Biochemist: The target is a UPF0033 domain-containing protein from Hyphomicrobiales, possibly just one domain of it: MTSIPLNLRGLKCPLPALRVRKALKGAAPGALFLVECTDPMAAIDIPNLMRETGDAIELSSSEGELLVFHIRKAAA

The starting binder is a nanobody, numbered sequentially along its chain: EVQLVESGGGLVQPGRSLTLSCAASGFLSSNATMGWYRQAPGKQRELVAAIRRSIPEYADSVKGRFTISRDNAKNSIYLQMNSLRPEDTALYYCAAFEFSLLQLYWGQGTQVTVSS

This is the structural model for those sequences.
Amino acid sequence: MTSIPLNLRGLKCPLPALRVRKALKGAAPGALFLVECTDPMAAIDIPNLMRETGDAIELSSSEGELLVFHIRKAAA
Amino acid sequence: EVQLVESGGGLVQPGRSLTLSCAASGFLSSNATMGWYRQAPGKQRELVAAIRRSIPEYADSVKGRFTISRDNAKNSIYLQMNSLRPEDTALYYCAAFEFSLLQLYWGQGTQVTVSS
């Protein structure tokens, strides 16, 4: 399974969520993104974005400052 | 199921202070991220402050005026709001994200109105 990397390390709110929203807008259904963030606000803002767009987090993790989300573009 | 309950909202004059509280019932790990959103009438909900572990972060519009804190023993977070302005008027929501469960929780909101 091929994932599309989104390196958002160092970006601060609202930029991580805006970048994810832009990427999902252009993505085909079923596309998988590997999203990496370091902003503590992204740890809640990205899950909230998924609720708004209807796309899914399939996996999430945190290690130190690093936050990782596996995000799947939902079928319409 | 985790429930988040906000309190502390009210009507205050500009320049005054309020403290909001959010208590979680049920299990919420110390690794969960908690935060405050607000939504003014006719506007999009915006993230105001979040705290992950012991590291707080703020939206630029409230930095220097608002302080978020967390008490893990009480499973609660707080938002100290100083130097309130009419534009801070909004429904304030507590939110939490549990990484291991992929669960986002919301409170029902507490109203803050800043008016002379």
């Amino acid at each position: 399974m091929t994932s599309i990397p989104l390196n958002l390390r160092g970006l601060k709110c609202p930029l991580p969520a805006l970048r994810v929203r832009k990427a999902l807008k252009g993505a085909a259904p079923g596309a998988l993104f590997l999203v990496e963030c370091t902003d503590p606000m992204a740890a809640i803002d990205i899950p909230n974005l998924m609720r708004e767009t209807g796309d899914a987090i399939e996996l999430s993790s945190s290690e130190g400052e690093l936050l990782v989300f596996h995000i799947r573009k939902a079928a319409a | 199921e985790v429930q988040l309950v906000e309190s502390g909202g009210g009507l205050v004059q500009p320049g005054r202070s309020l403290t909001l509280s959010c208590a979680a019932s049920g299990f919420l790990s110390s690794n969960a991220t908690m935060g405050w959103y607000r939504q003014a009438p006719g506007k999009q909900r915006e993230l105001v402050a979040a705290i992950r572990r012991s590291i707080p972060e703020y939206a630029d519009s409230v930095k220097g005026r608002f302080t978020i804190s967390r008490d893990n023993a009480k499973n609660s977070i707080y938002l100290q709001m100083n130097s309130l302005r009419p534009e801070d008027t909004a429904l304030y929501y507590c939110a939490a994200f549990e990484f291991s469960l992929l669960q986002l929780y919301w409170g029902q909101g507490t109203q803050v109105t800043v008016s002379s």

Where do they meet?

Structural biologist: The structures and binding outcomes here are all computed predictions, not measurements. The nanobody covers a helical stretch of the target, from Pro40 to Arg51, with framework residues such as Tyr37, Leu47 and Trp106 alongside its CDRs. CDR2 lies by target Pro40 and Met41, while CDR3 reaches across to the strands carrying Ile57, Ser60, Leu67 and Phe69.

Biochemist: What does R52Y/F99Y do?

Structural biologist: Predicted binding is sharply reduced, so the starting design remains our baseline. There, CDR2 Arg52 hydrogen-bonds to target Ser62 and the Gly64 backbone, and CDR3 Phe99 nestles against target Ala43, Leu67 and Phe69. The variant cannot be placed reliably, so neither tyrosine can be singled out.

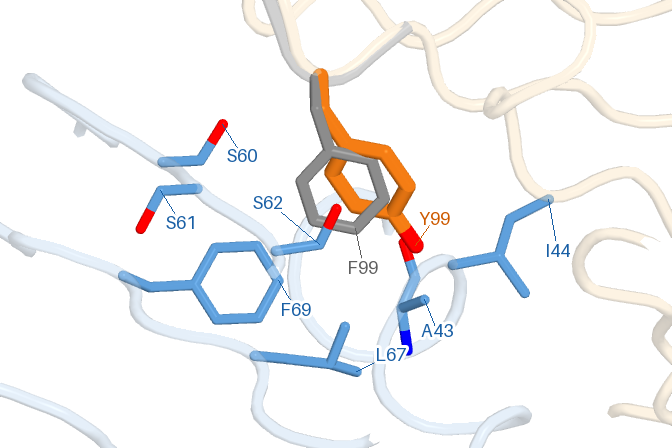
F99Y overlaid on the earlier pose near target Ala43, Leu67 and Phe69, with the old side chain gray, the new one orange and target residues blue. Only one of the repeated predictions is pictured each time, with dashes for its possible hydrogen bonds; the text follows the consensus of the predictions, so the two can differ.

Biochemist: And A50H, in CDR2?

Structural biologist: It comes out far behind in the prediction. Binder Ala50 rests against target Met41, and with histidine no dependable arrangement emerges. I would infer there is little room for more than a methyl group.

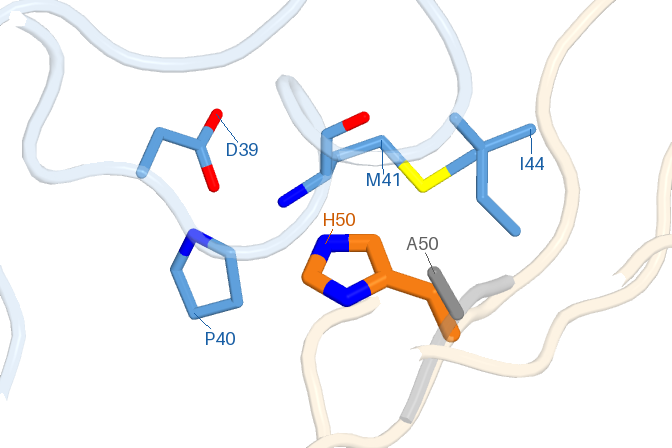
A50H beside target Pro40, Met41 and Ile44.

Biochemist: How about A50Y/E57Y?

Structural biologist: That pair is predicted to diminish binding greatly. In the baseline, both CDR2 residues touch target Met41, and Glu57 also meets Pro40. The tyrosines' contacts are uncertain. Crowding at position 50 would fit again, though E57Y may contribute.

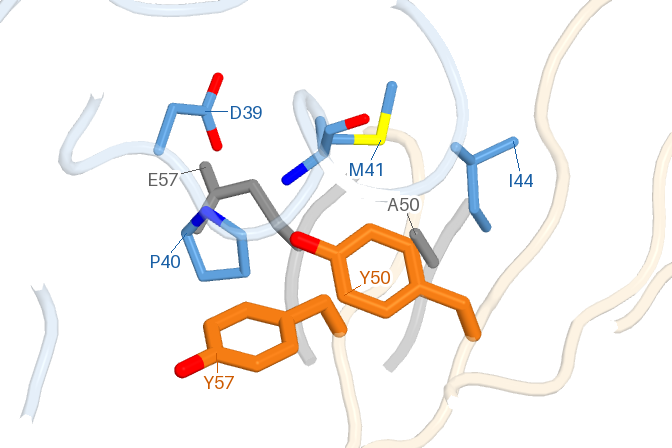
A50Y/E57Y with target Asp39, Pro40 and Met41.

Biochemist: What happens with L102A, in CDR3?

Structural biologist: Predicted binding is improved, and this becomes the baseline. Leucine lies along target residues Ile57 through Ser60, whereas alanine reaches only Ile57. Meanwhile, binder Phe97 gains contact with that same isoleucine, so the smaller residue may let its neighbor settle closer.

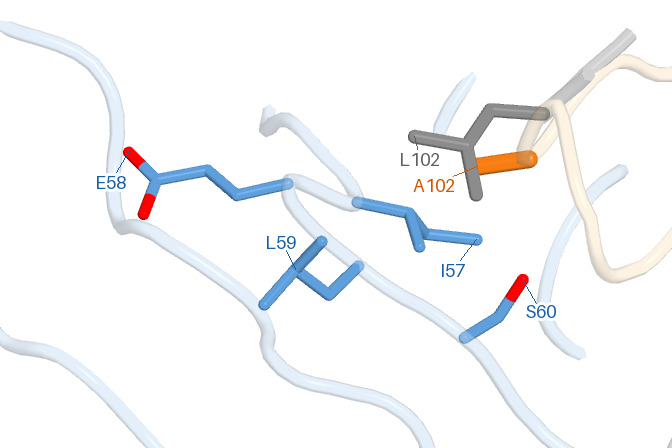
L102A alongside target Ile57, Glu58, Leu59 and Ser60.

Biochemist: From there, R52K/A102S?

Structural biologist: This variant comes out ahead in the prediction, and both edits are kept. Lys52 preserves arginine's hydrogen bonds to target Ser62 and Gly64. Ser102 still touches target Ile57 and adds hydrogen bonds to Ser60, at both side chain and backbone. The new hydroxyl is a plausible reason, but the edits arrive together.

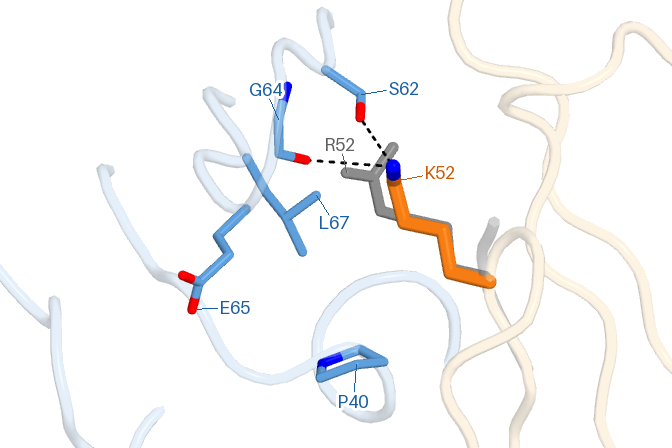
R52K near target Ser62, Gly64 and Leu67.

Biochemist: What about F97L, also in CDR3?

Structural biologist: Predicted binding is heavily reduced. The Phe97 ring bridges Pro47 on the target's helix and Ile57, Ser60 and Phe69 on its strands. Leucine yields no trustworthy placement, perhaps because a smaller, branched side chain cannot span that space.

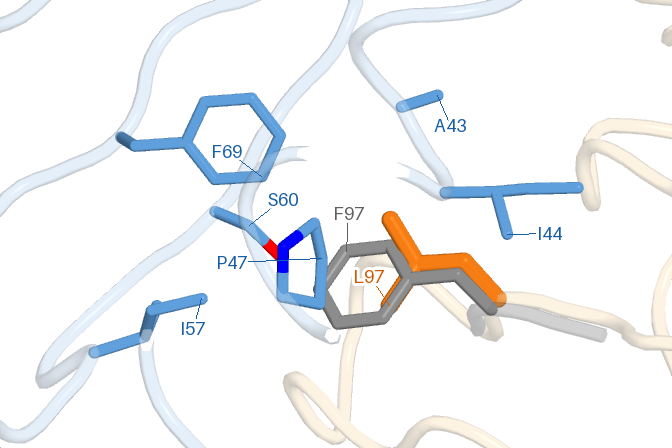
F97L among target Pro47, Ile57, Ser60 and Phe69.

Biochemist: And M34W, in CDR1?

Structural biologist: Predicted binding is essentially unchanged, so methionine stays. Either side chain only grazes target Ile44, suggesting that this position has little part in the interface.

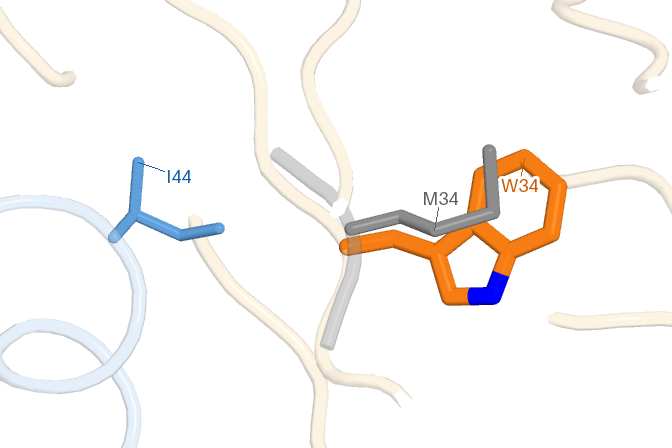
M34W with target Ile44.

Biochemist: What does I55R do in CDR2?

Structural biologist: It is predicted to boost binding and joins the baseline. Isoleucine hardly reaches target Pro40. Arginine lies against it, hydrogen-bonds to the target's Thr38 backbone and forms a salt bridge with Glu65. Its length and positive charge appear to suit these polar loops.

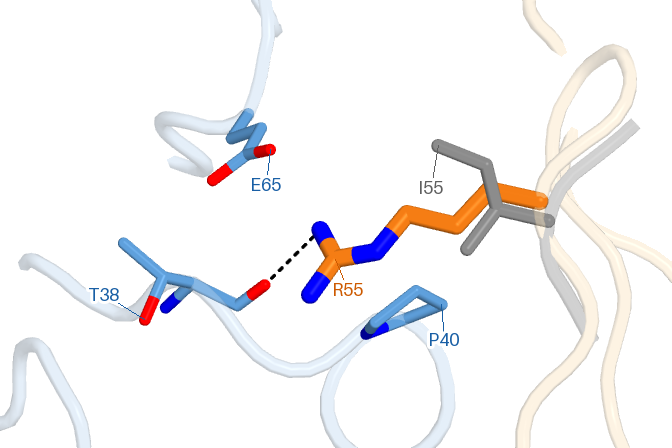
I55R near target Thr38, Pro40 and Glu65.

Biochemist: How does A50W/R55Q fare?

Structural biologist: It falls far behind in the prediction. Glutamine lacks the charge that pairs with target Glu65, and tryptophan puts a large ring where alanine meets target Met41. The new contacts cannot be read with confidence, but crowding would match the other bulky replacements at 50.

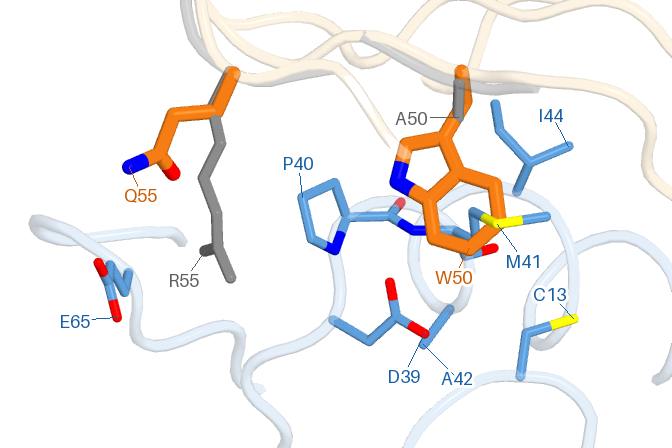
A50W/R55Q overlaid on the earlier pose, with target Pro40, Met41 and Glu65.

Biochemist: And R55I/S102N?

Structural biologist: Predicted binding is reduced. Returning to isoleucine gives up the links to target Thr38 and Glu65. Asn102 keeps the bonds to target Ser60 and adds one to the Glu58 backbone. Losing arginine is the likelier cost, given the I55R result, while asparagine's own effect remains unknown.

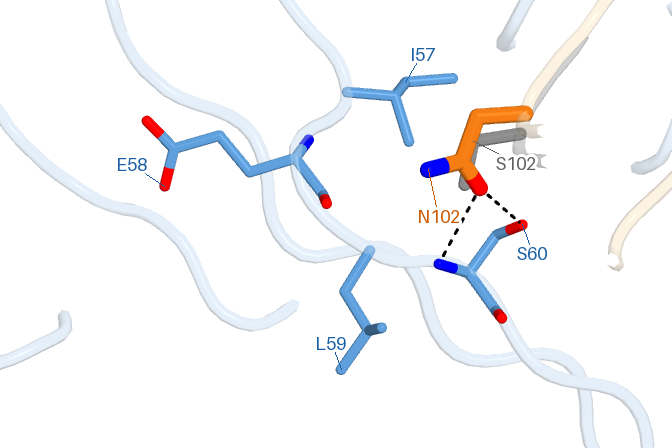
S102N beside target Ile57, Glu58, Leu59 and Ser60.

Biochemist: What about T33V/E57S?

Structural biologist: Together they are predicted to boost binding, and both carry forward. In CDR1, Val33 retains threonine's contacts with target Ala43 and Ile44 and adds Pro40, all nonpolar partners. Ser57 replaces a negative charge near target Asp39 with a hydrogen bond to it. Either could help, even though binder Tyr37 loses its hydrogen bond to target Asp45.

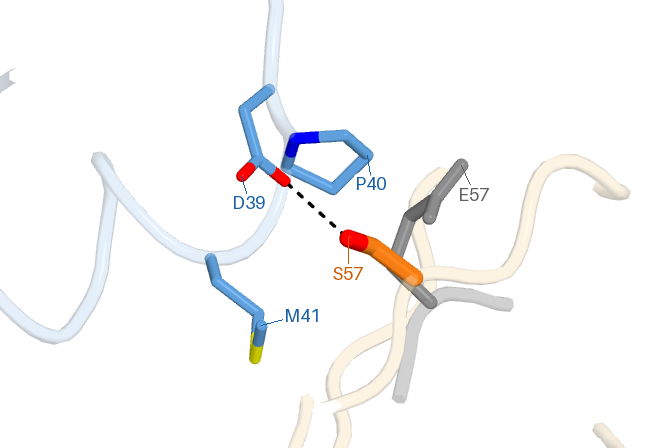
E57S next to target Asp39, Pro40 and Met41.

Biochemist: What comes of F97I/F99V?

Structural biologist: The prediction puts it far behind the baseline. Ile97 holds on to target Ala43 and Pro47 but loses Ile57, Ser60 and Phe69. Val99 keeps its backbone hydrogen bond to target Ser60, yet also loses Phe69. The smaller side chains seem to leave this hydrophobic patch underfilled.

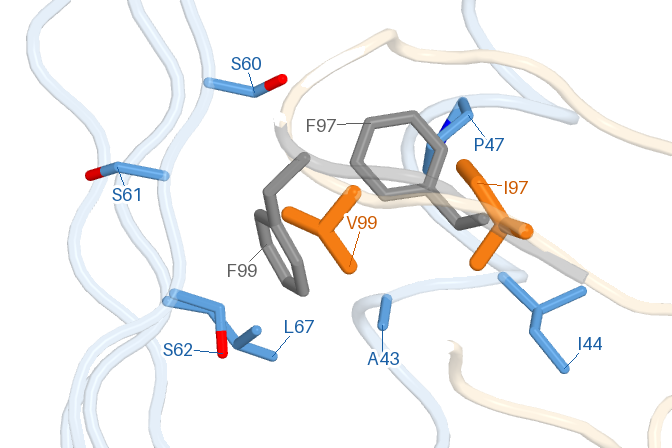
F97I/F99V with target Ala43, Pro47, Ser60 and Leu67.

Biochemist: And A59F, in CDR2?

Structural biologist: It comes out about level in the prediction and is not kept. Alanine just brushes target Met41, while phenylalanine reaches Cys13 in a target loop. That added contact brings no evident benefit.

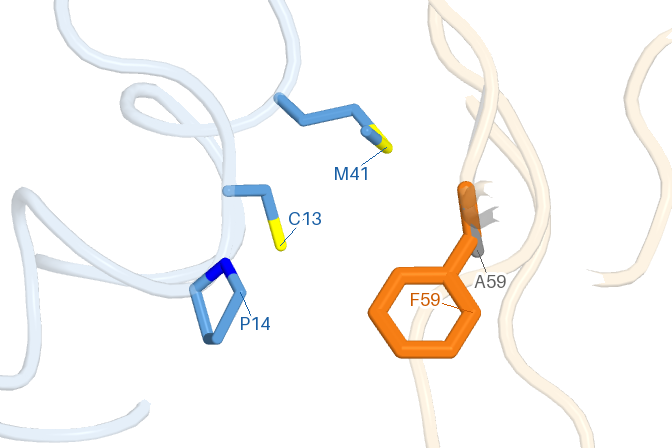
A59F near target Cys13, Pro14 and Met41.

Biochemist: What does S102L do?

Structural biologist: Restoring leucine is predicted to diminish binding. It trades serine's hydrogen bonds to target Ser60 for broader contact along that strand, and binder Phe97 loses touch with target Ile57. This mirrors L102A and suggests that leucine gets in the ring's way.

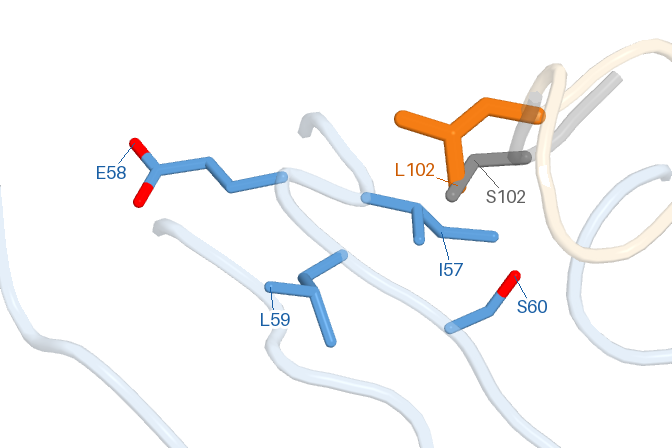
S102L against target Ile57, Glu58, Leu59 and Ser60.

Biochemist: And F97I on its own?

Structural biologist: Predicted binding is greatly reduced. Isoleucine again touches the target's helix at Ala43 and Pro47 without reaching the strands as phenylalanine does. This edit alone is enough for a large loss, so the earlier pair says little about Val99.

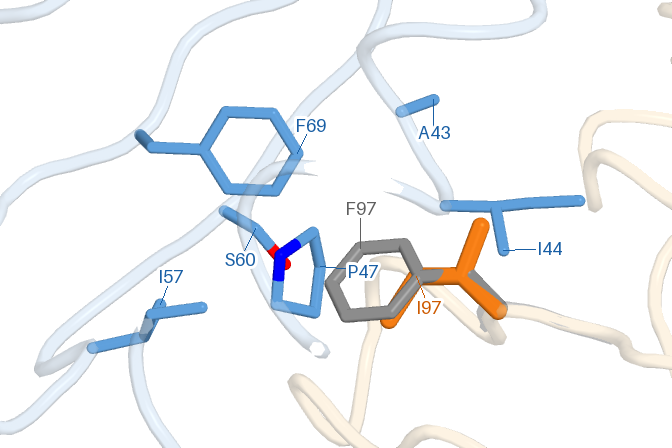
F97I among target Ala43, Pro47, Ile57 and Phe69.

Biochemist: How about S57E/L104W?

Structural biologist: That variant comes out behind in the prediction. Glu57 makes a salt bridge with target Lys12, but swaps the hydrogen bond to Asp39 for a like-charge encounter. In CDR3, Trp104 keeps leucine's contacts with target Pro47 and Asn48, gaining Arg51 and losing Ile44. Repulsion, altered packing or both could be responsible.

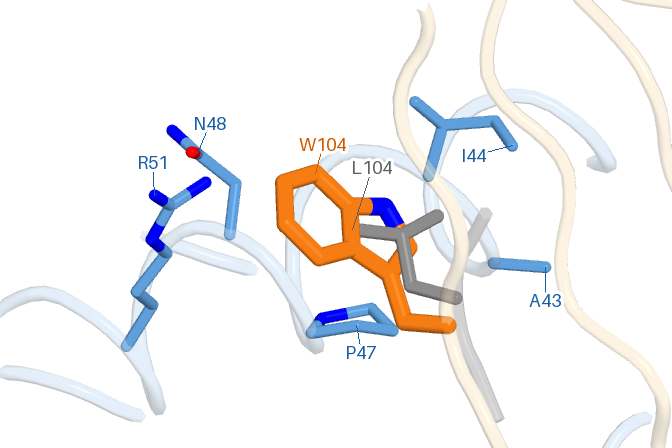
L104W beside target Ile44, Pro47, Asn48 and Arg51.

Biochemist: What happens with R55S/F99L?

Structural biologist: Predicted binding is reduced. Ser55 loses arginine's contacts with target Thr38 and Glu65. Leu99 keeps the backbone bond to target Ser60 but no longer reaches Ser62, Leu67 or Phe69. Both edits shed contacts, so the cost cannot be assigned to just one.

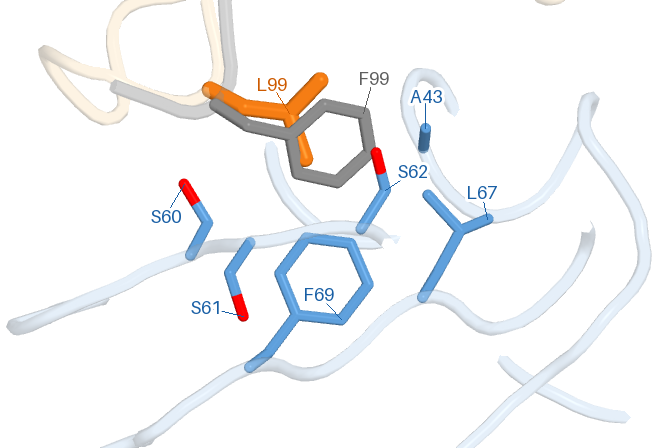
F99L near target Ser60, Ser62, Leu67 and Phe69.

Biochemist: And L104F?

Structural biologist: Predicted binding is much the same, so leucine stays. Phenylalanine retains target Ile44, Pro47 and Asn48 and adds Arg51. Losses elsewhere, including the hydrogen bond from binder Asn31 to the target's Ser62 backbone, may offset that gain.

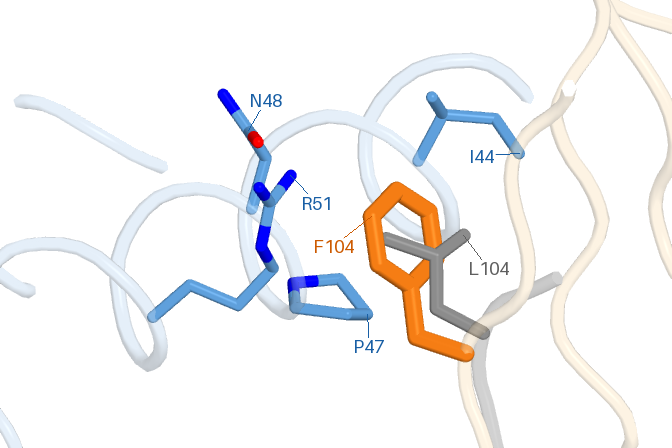
L104F with target Ile44, Pro47, Asn48 and Arg51.

Biochemist: Which design is best overall?

Structural biologist: The one carrying T33V/R52K/I55R/E57S/L102S. It comes out far ahead of the start in the prediction, with a confidently modelled interface: EVQLVESGGGLVQPGRSLTLSCAASGFLSSNAVMGWYRQAPGKQRELVAAIKRSRPSYADSVKGRFTISRDNAKNSIYLQMNSLRPEDTALYYCAAFEFSLSQLYWGQGTQVTVSS

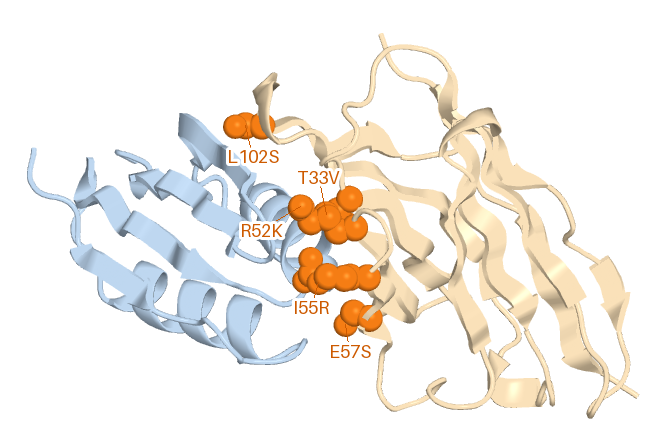
The whole final complex, with the target pale blue, the binder pale orange and side chains that differ from the start as orange spheres.

Biochemist: So what does this target want from a binder?

Structural biologist: The predictions favor a hydrophobic center with well-matched polar edges. Phenylalanine at binder position 97 is the clearest preference, bridging the target's helix and strands. Phe99 covers target Leu67 and Phe69, though its support comes only from paired edits. Binder Val33, Tyr37, Leu47 and Leu104 surround target Ile44.

At the edges, they favor a long, positive Arg55 reaching target Thr38 and Glu65, and a small residue at 102, where serine can hydrogen-bond to target Ser60. Lys52, bonding to target Ser62 and Gly64, and a neutral Ser57 by target Asp39 each belong to a favored pair.

They argue against leucine or isoleucine at 97, bulky rings in place of Ala50, leucine at 102 and, less certainly, a negative charge at 57. Adding aromatic bulk at 34 or 59, or phenylalanine at 104, offers no predicted gain.